The target was arsenate reductase from Gammaproteobacteria.

Target sequence: MSVEIYHNPRCSKSRATLALLEENGVTPDIRLYLENPPTEAQLADVISQLGITPRELLRKGEAEYKENNLNDDSLSDQQIIALMVQFPRLIERPIVITNGKARIGRPPEAVLEIL

Starting nanobody, numbered sequentially along the chain: QLQLVESGGGLVQAGGSLRLSCTASGRTHSMGWFRQGPGKEREFVALIDISDGSTYYADSVKGRFTISRDNAKNTLYLQMNSLKSEDTAVYYCAALAPSERPGYLKAYWGKGTRVTVSS

Structure prediction before any mutation:
């Protein structure tokens, strides 16, 4: 069973989570999601595996959040997912995915729950 | 398979300087240094993004360590100044590079080079 991480090397929590996986004998497949964003279907699956809403995955401090009016509560889940794929800086990171489950590495240790 | 070869470790007096090198056998997306001190977990030291040259440092080394890269030699450097006993560790070169799965990277690690800072 493979382990995947949505990774941003510039993010300290993302670096810490990757290091923690390696320390636990896990060599994940690394997606640099800012350069290689998921498809809408892939992201929808990940959000379902996280057990959260699409809105809960948003990084509200990004310029794209304001520019695309993401504070509008009437936006559908599908519209929010499409915007995250189009503007992947909106996606909270890191995300670890394995065994049909997912966790956000905030704190990094949270990902140990699904290994 | 990408190979990373470190060199430049050794014994140095507190307050001294040392330069570590790491040569990569192939293309990398990013390269960096981690270290593991006696009885401690491996920790991040510094990172350089190959695409735009951006650098990132752990708070514990900011202002003392400088990461750089010679693109022509495919070699990563870590200049370590004002060394402290707390910097004693095995230093590992690390890189992210393409894997066999399209669109994905893997992390690769060198065998490490030992730095001992004596008081």

All structures and binding changes described here were predicted by computation rather than measured.

## Variant 1: Tyr56Phe + Lys106Arg

When Tyr56Phe + Lys106Arg was applied to the starting design, binding was predicted to strengthen. Just after CDR2, Phe56 still lay against target Arg10 but lacked the tyrosine's hydrogen bond to it. In CDR3, Arg106 kept the salt bridge to target Asp29 and the packing against Thr27, while losing a hydrogen bond to the Thr27 backbone. Elsewhere, binder Trp109 gained a hydrogen bond to target Glu22. These contacts did not clearly explain the gain, and neither substitution could be credited alone. Both were carried forward as the reference, the best design so far.

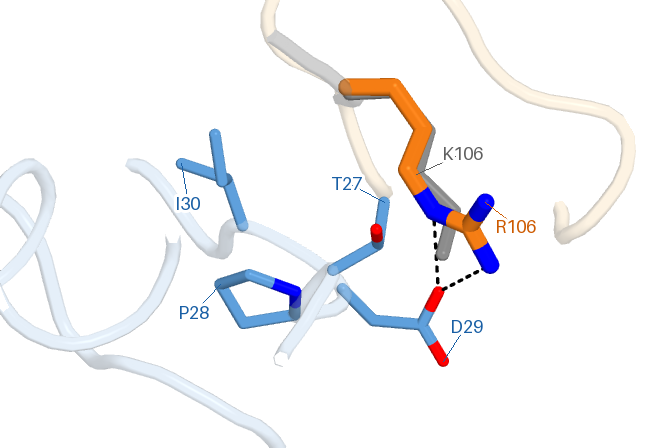
Lys106Arg, with the old side chain in gray, the new one in orange, and target Thr27, Pro28, Asp29 and Ile30 in blue. The close-ups each come from a single predicted structure, whose polar contacts are dashed; the description keeps to bonds found in a majority of the models.

## Variant 2: Arg101Asn + Leu105Thr

Against the reference, Arg101Asn + Leu105Thr was computed to be about equivalent. In CDR3, Asn101 replaced the salt bridge to target Asp29 with a hydrogen bond. Thr105 kept the main-chain hydrogen bond with target Ile30 and the contact with Leu32, but traded packing on Ile30 for a further hydrogen bond to its backbone. Binder Leu96 also settled against target Pro9. Gains and losses may have balanced, and the reference stayed.

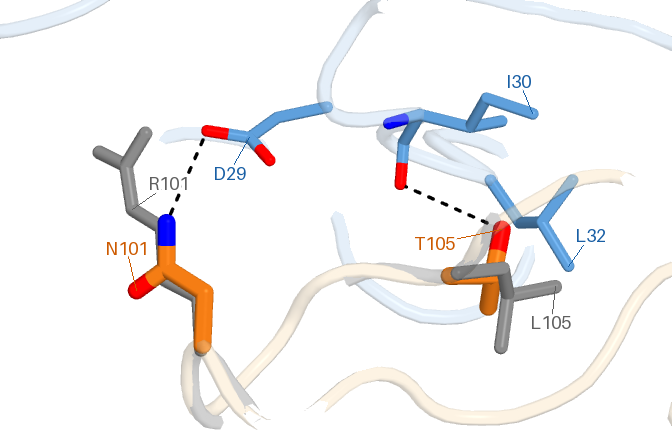
Arg101Asn + Leu105Thr with target Asp29, Ile30 and Leu32.

## Variant 3: Ser54Asn

In the Ser54Asn variant, the modelled interaction with the target was preserved at about the same strength. This CDR2 position only grazed target Arg10 with either side chain, so exchanging one small polar group for another probably had little to act on. It was not retained.

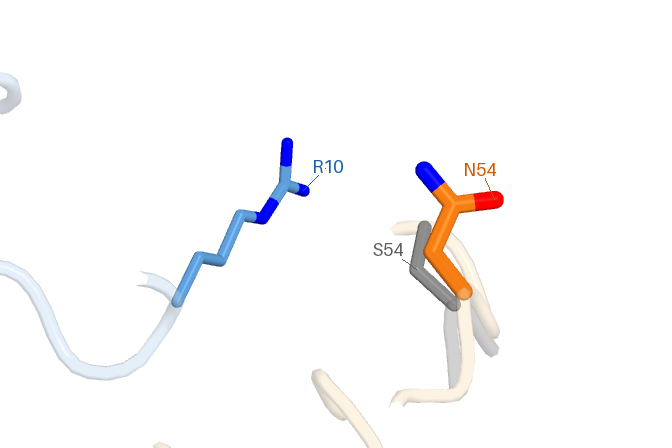
Ser54Asn with target Arg10.

## Variant 4: Ser54Arg + Gly103Arg

Predicted affinity following Ser54Arg + Gly103Arg was maintained near that of the reference. In CDR3, Arg103 kept the glycine's backbone hydrogen bond to target Asn36 and added side-chain hydrogen bonding and packing there. Arg54, however, brought a positive charge close to target Arg10. Repulsion may have offset the new contacts, or both changes may have mattered little. Neither was kept.

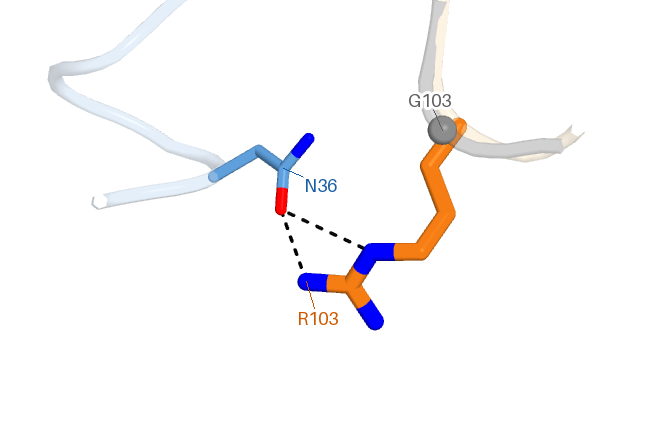
Gly103Arg with target Asn36.

## Variant 5: Leu96Tyr + Tyr104Glu

Under Leu96Tyr + Tyr104Glu, predicted binding was far worse, and the binder could not be placed reliably. Both positions lie in CDR3. In the reference, Leu96 only skimmed target His7, Pro9, Ile30 and Leu32, whereas Tyr104 hydrogen-bonded to target Glu4 and Arg31 and lay across Glu4, Asp29, Ile30 and Arg31. Glutamate would remove that ring and put a negative charge beside acidic residues. This was a plausible cause, although crowding by Tyr96 could not be excluded. The pair was dropped.

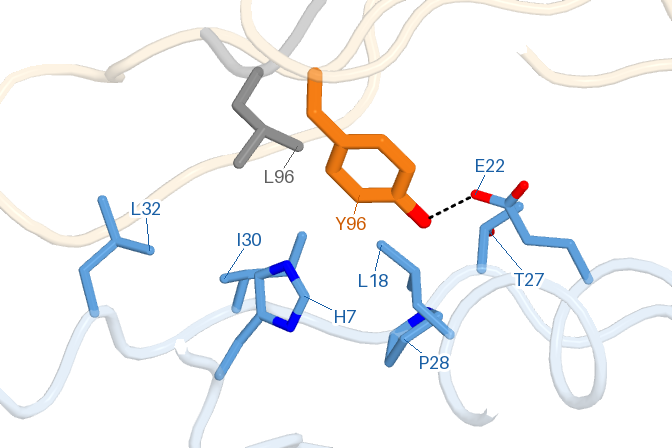
Leu96Tyr with target residues including His7, Leu18, Glu22, Ile30 and Leu32.

## Variant 6: Ser54Ala + Phe56Leu

When Ser54Ala + Phe56Leu was applied, binding was expected to persist about unchanged, although the pose shifted. Position 56 moved from target Arg10 to Ala16, and the faint contact at position 54 moved from target Arg10 to Arg15. In the framework, binder Phe34 came to rest on target Glu22 and Glu23, and binder Arg42 hydrogen-bonded to the Glu22 backbone. Binder His29 and Phe44 lost their packing on target Leu32 and Arg15, respectively, while binder Glu41 no longer sat near the like charge of target Glu23. The rearrangement appeared to be an even trade and was not adopted.

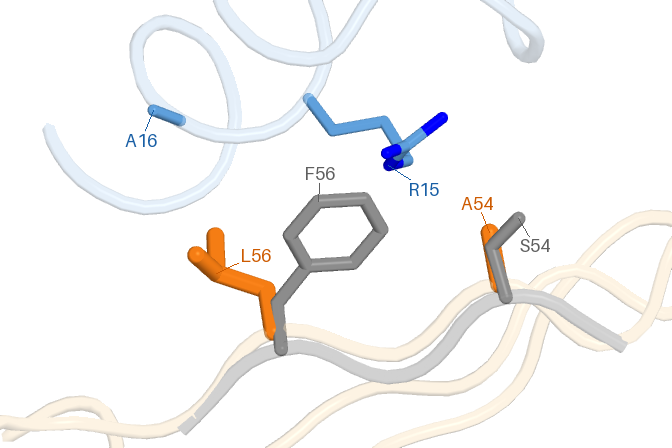
Ser54Ala + Phe56Leu with target Arg15 and Ala16, the old binder laid onto the new pose.

## Variant 7: Asp49Glu + Gly103Pro

Compared with the reference, Asp49Glu + Gly103Pro was predicted to bind far more weakly, with no dependable pose. In the reference, Asp49 in CDR2 formed a salt bridge with target Arg10, and the Gly103 backbone hydrogen-bonded to target Asn36. Proline has no backbone NH and restricts the shape of a loop, so it may have disrupted that bond or displaced the neighboring Tyr104. This variant alone could not separate the substitutions, and it was set aside.

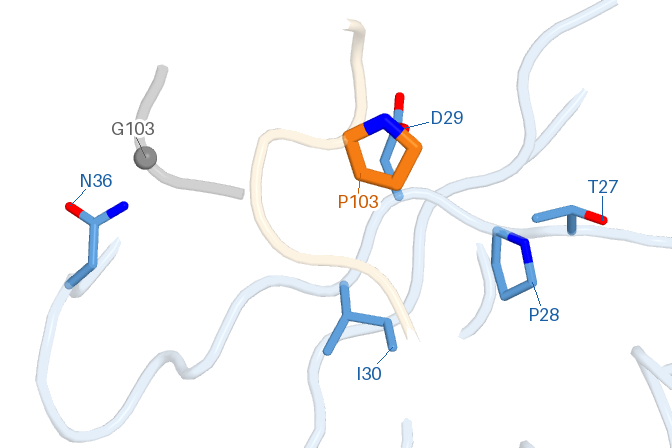
Gly103Pro laid onto the earlier design's pose, with target Thr27, Pro28, Asp29, Ile30 and Asn36.

## Variant 8: Arg106Tyr

In the Arg106Tyr variant, the computed interaction was greatly weakened, and the binder's placement became uncertain. Arg106 had rested on target Thr27 and paired with Asp29. Tyrosine cannot supply that positive charge, and its rigid ring may fit poorly where a flexible chain had lain. As a lone substitution, it tied the loss directly to position 106. Arginine stayed.

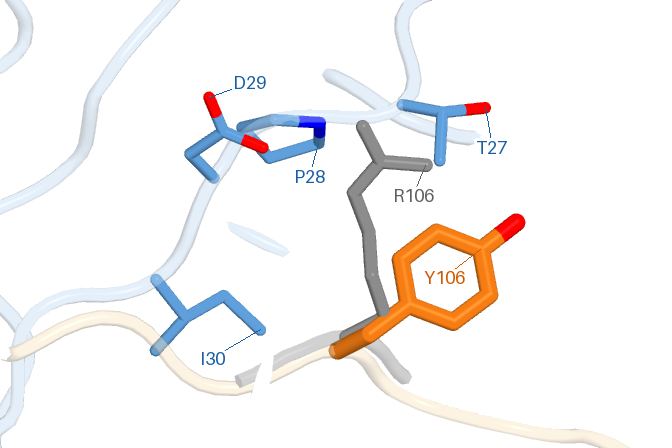
Arg106Tyr laid onto the earlier design's pose, with target Thr27, Pro28, Asp29 and Ile30.

## Variant 9: Asp49Glu + Ala107Ser

Predicted affinity following Asp49Glu + Ala107Ser increased over the reference. Glu49 kept the salt bridge to target Arg10 and, in this model, was no longer close to the like charge of target Glu35. Near the end of CDR3, Ala107 had only brushed target Glu22 and Ile30, whereas serine offered Glu22 a hydrogen bond with little added bulk. Binder His29 lost its packing on target Leu32.

Either substitution could have supplied the gain, and both entered the reference. The tolerance of Glu49 here also pointed to proline as the likelier cause of the loss in variant 7.

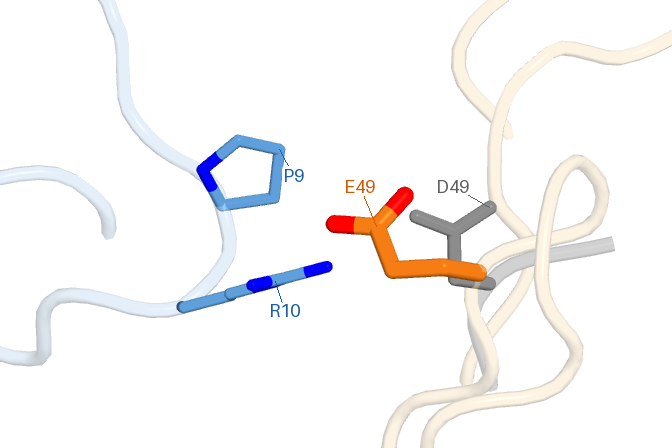
Asp49Glu with target Pro9 and Arg10.

## Variant 10: Tyr104Glu + Ser107Tyr

Under Tyr104Glu + Ser107Tyr, modelled binding was far worse, and no trustworthy pose emerged. The pair removed both the ring that bonded to target Glu4 and Arg31 and the serine that bonded to target Glu22. Tyr104Glu had now accompanied a large loss twice, consistent with an important role for the tyrosine, but each time a bulky second substitution could have contributed. The reference was unchanged.

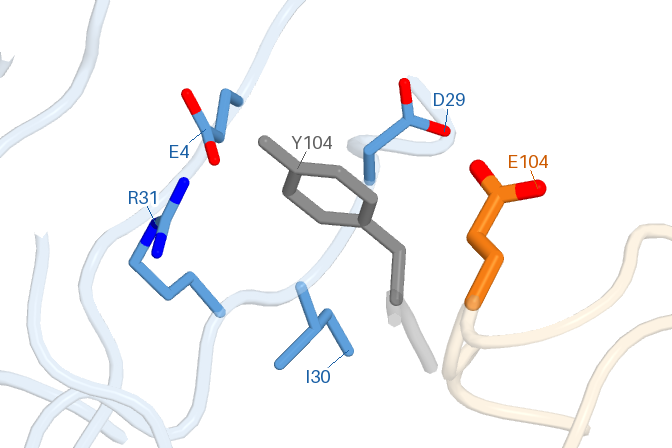
Tyr104Glu with target Glu4, Asp29, Ile30 and Arg31.

## Variant 11: Phe56Tyr + Ser107Arg

When Phe56Tyr + Ser107Arg was applied, binding was predicted to weaken, and the binder adopted a different pose. Arg107 formed a salt bridge with target Glu22 in place of the serine's hydrogen bond, while the restored Tyr56 lay on target Ala19 instead of Arg10. Making room for the long arginine may have forced a less favorable arrangement despite the matching charge, though its effect was not isolated. Neither substitution was kept.

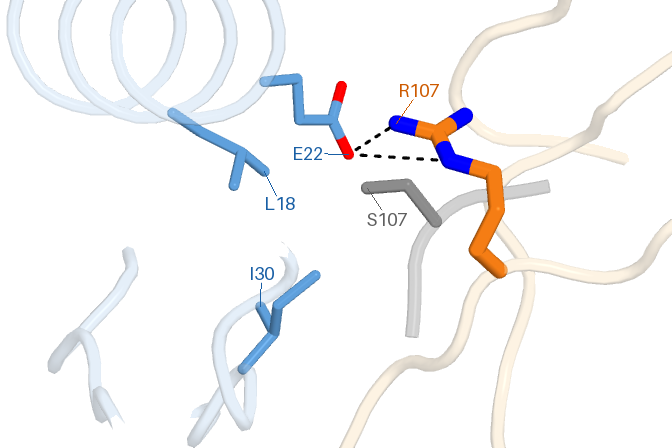
Ser107Arg with target Leu18, Glu22 and Ile30.

## Variant 12: Leu105Lys

Set against the reference, Leu105Lys was roughly equivalent in predicted binding. Lysine preserved the main-chain hydrogen bond with target Ile30 and the packing against Ile30 and Leu32, presumably using its aliphatic stem in place of leucine's branch. Together with the threonine in variant 2, this suggested that backbone pairing mattered more here than the exact side chain. Leucine remained.

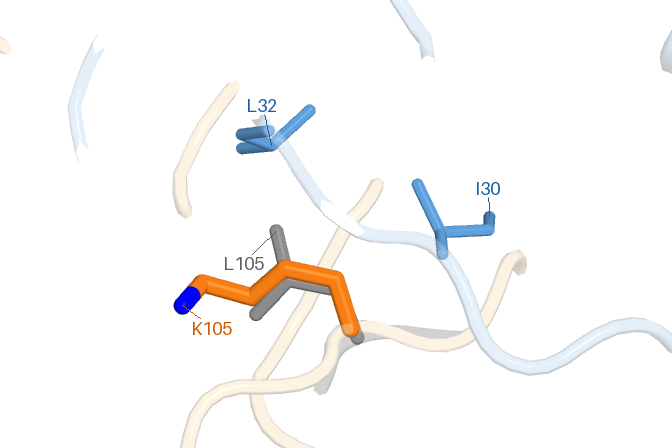
Leu105Lys with target Ile30 and Leu32.

## Variant 13: Ser30Phe

In the Ser30Phe variant, the predicted interaction was strengthened. Ser30, in CDR1, had scarcely reached target Pro9, but the phenyl ring lay against both Pro9 and Leu32. Covering this nonpolar patch was the likely source of the gain. Binder Leu96 also closed onto target Pro9, and binder Ser54 gained a hydrogen bond to target Arg10, suggesting a snugger fit nearby. This variant became the reference.

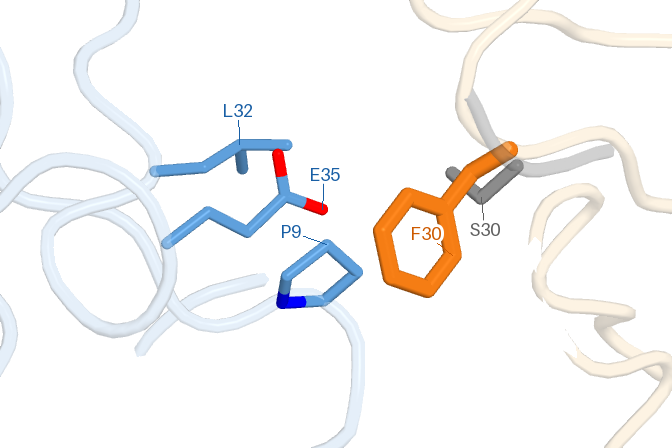
Ser30Phe with target Pro9, Leu32 and Glu35.

## Variant 14: Phe30Ser + Glu100Asp

Computed affinity following Phe30Ser + Glu100Asp decreased. Returning to serine gave up the ring's contacts with target Pro9 and Leu32, and binder Leu96 lost its packing on Pro9 too. Position 100 in CDR3 made no consistent contact with either acidic side chain. The reversion therefore probably explained the loss, mirroring variant 13, and the pair was discarded.

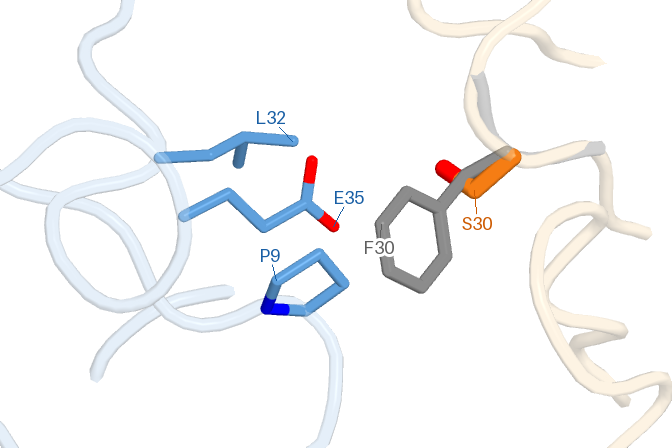
Phe30Ser with target Pro9, Leu32 and Glu35.

## Variant 15: Phe30Ile + Arg106Gly

Under Phe30Ile + Arg106Gly, binding was expected to be far worse, and the complex could not be modelled with confidence. Glycine removed the side chain that had engaged target Thr27 and Asp29, and may have loosened CDR3. That fitted the large loss with Arg106Tyr, although isoleucine may also have covered target Pro9 and Leu32 less well than phenylalanine. Neither was carried forward.

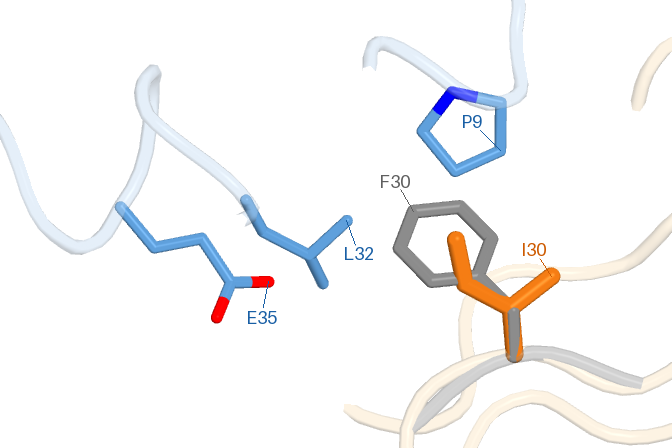
Phe30Ile laid onto the earlier design's pose, with target Pro9, Leu32 and Glu35.

## Variant 16: Ser107Phe

When Ser107Phe was applied, binding was predicted to weaken sharply. The ring reached target Leu18 but gave up the serine's hydrogen bond to Glu22, and a new bond from binder Trp109 to that glutamate did not compensate. Tyrosine, arginine and phenylalanine at position 107 had all appeared in variants with weaker predicted binding. Limited space was a reasonable inference, though only phenylalanine was tested alone. Serine stayed.

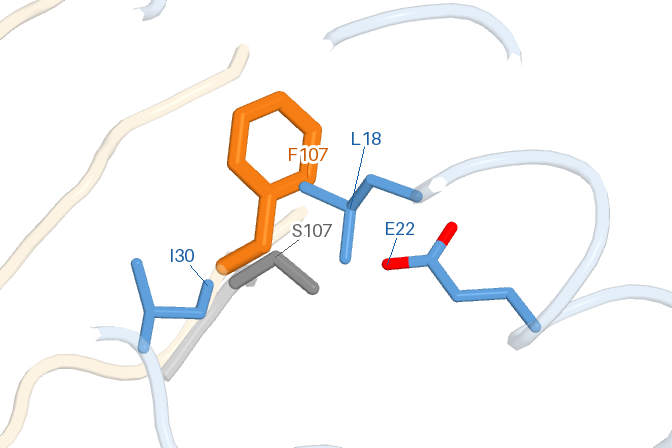
Ser107Phe with target Leu18, Glu22 and Ile30.

## Variant 17: His29Arg + Ser54Met

Relative to the reference, His29Arg + Ser54Met was computed to bind more weakly. In CDR1, His29 had made only glancing contact with target Leu32 and Glu35, whereas Arg29 formed a salt bridge with Glu35. Binder Trp109 gained packing and a hydrogen bond with target Glu22, and binder Glu49, which was again near target Glu35 in the reference, moved clear of it. On the other side, Met54 lost the serine's hydrogen bond to target Arg10, and binder Phe30 came off target Leu32. Those losses apparently outweighed the gains, but could not be assigned to one substitution. The pair was dropped.

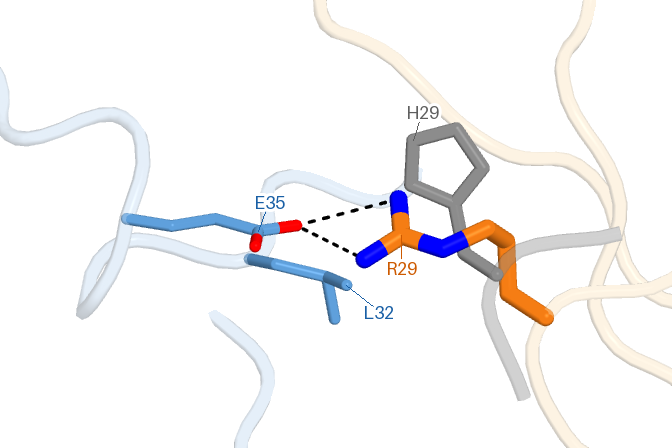
His29Arg with target Leu32 and Glu35.

## Variant 18: His29Lys

In the His29Lys variant, the modelled interaction was preserved at about the reference level. Lysine turned the histidine's marginal contacts into a salt bridge with target Glu35. As with arginine, the bridge came with no net improvement, perhaps because pairing the charges barely repaid the cost of removing their water. Histidine was retained.

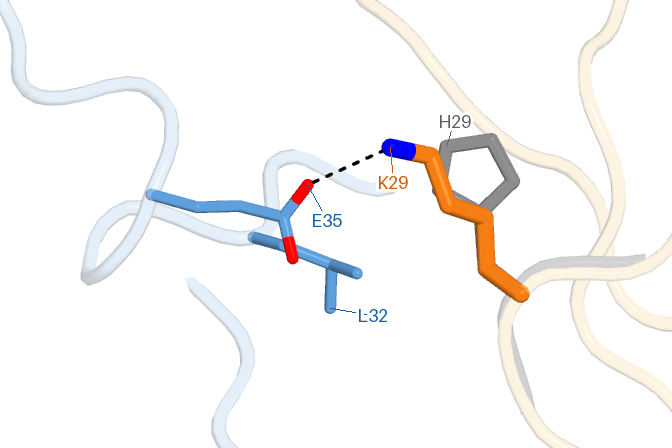
His29Lys with target Leu32 and Glu35.

## The resulting design

The best design overall was variant 13, carrying Ser30Phe + Asp49Glu + Tyr56Phe + Lys106Arg + Ala107Ser. It was predicted to bind far better than the starting nanobody, and its interface was modelled with confidence.

Final sequence: QLQLVESGGGLVQAGGSLRLSCTASGRTHFMGWFRQGPGKEREFVALIEISDGSTFYADSVKGRFTISRDNAKNTLYLQMNSLKSEDTAVYYCAALAPSERPGYLRSYWGKGTRVTVSS

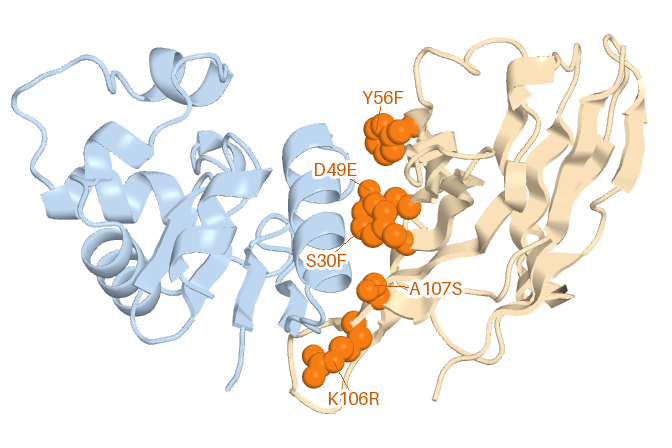
The whole final complex, with the target in pale blue, the binder in pale orange and the side chains that differ from the start as orange spheres.

## What the predictions favored

The predictions favored a CDR3 laid along target residues Thr27 to Leu32. Its main supports appeared to be Tyr104, offering a ring and hydrogen bonds to target Glu4 and Arg31, and a long, positive side chain at position 106, paired with target Asp29. Between them, position 105 bonded to target Ile30 through its backbone and tolerated different side chains. Position 107 suited a small residue, with serine able to hydrogen-bond to target Glu22.

Outside CDR3, the clearest preference was for phenylalanine at position 30, covering target Pro9 and Leu32, with binder Leu47 and Leu96 also gathered around Pro9. Target Arg10 was met by an acidic residue at binder position 49 and by Ser54, while binder Phe44 rested on target Arg15.

The predictions argued against bulk at position 107, serine at position 30 and loss of the positive side chain at position 106. Glutamate at 104 and proline at 103 also looked unfavorable, though both were tested only in pairs. Adding a salt bridge from position 29 or 107 did not raise predicted affinity in any variant, so preserving the pose and its packing appeared more valuable than pairing every available charge.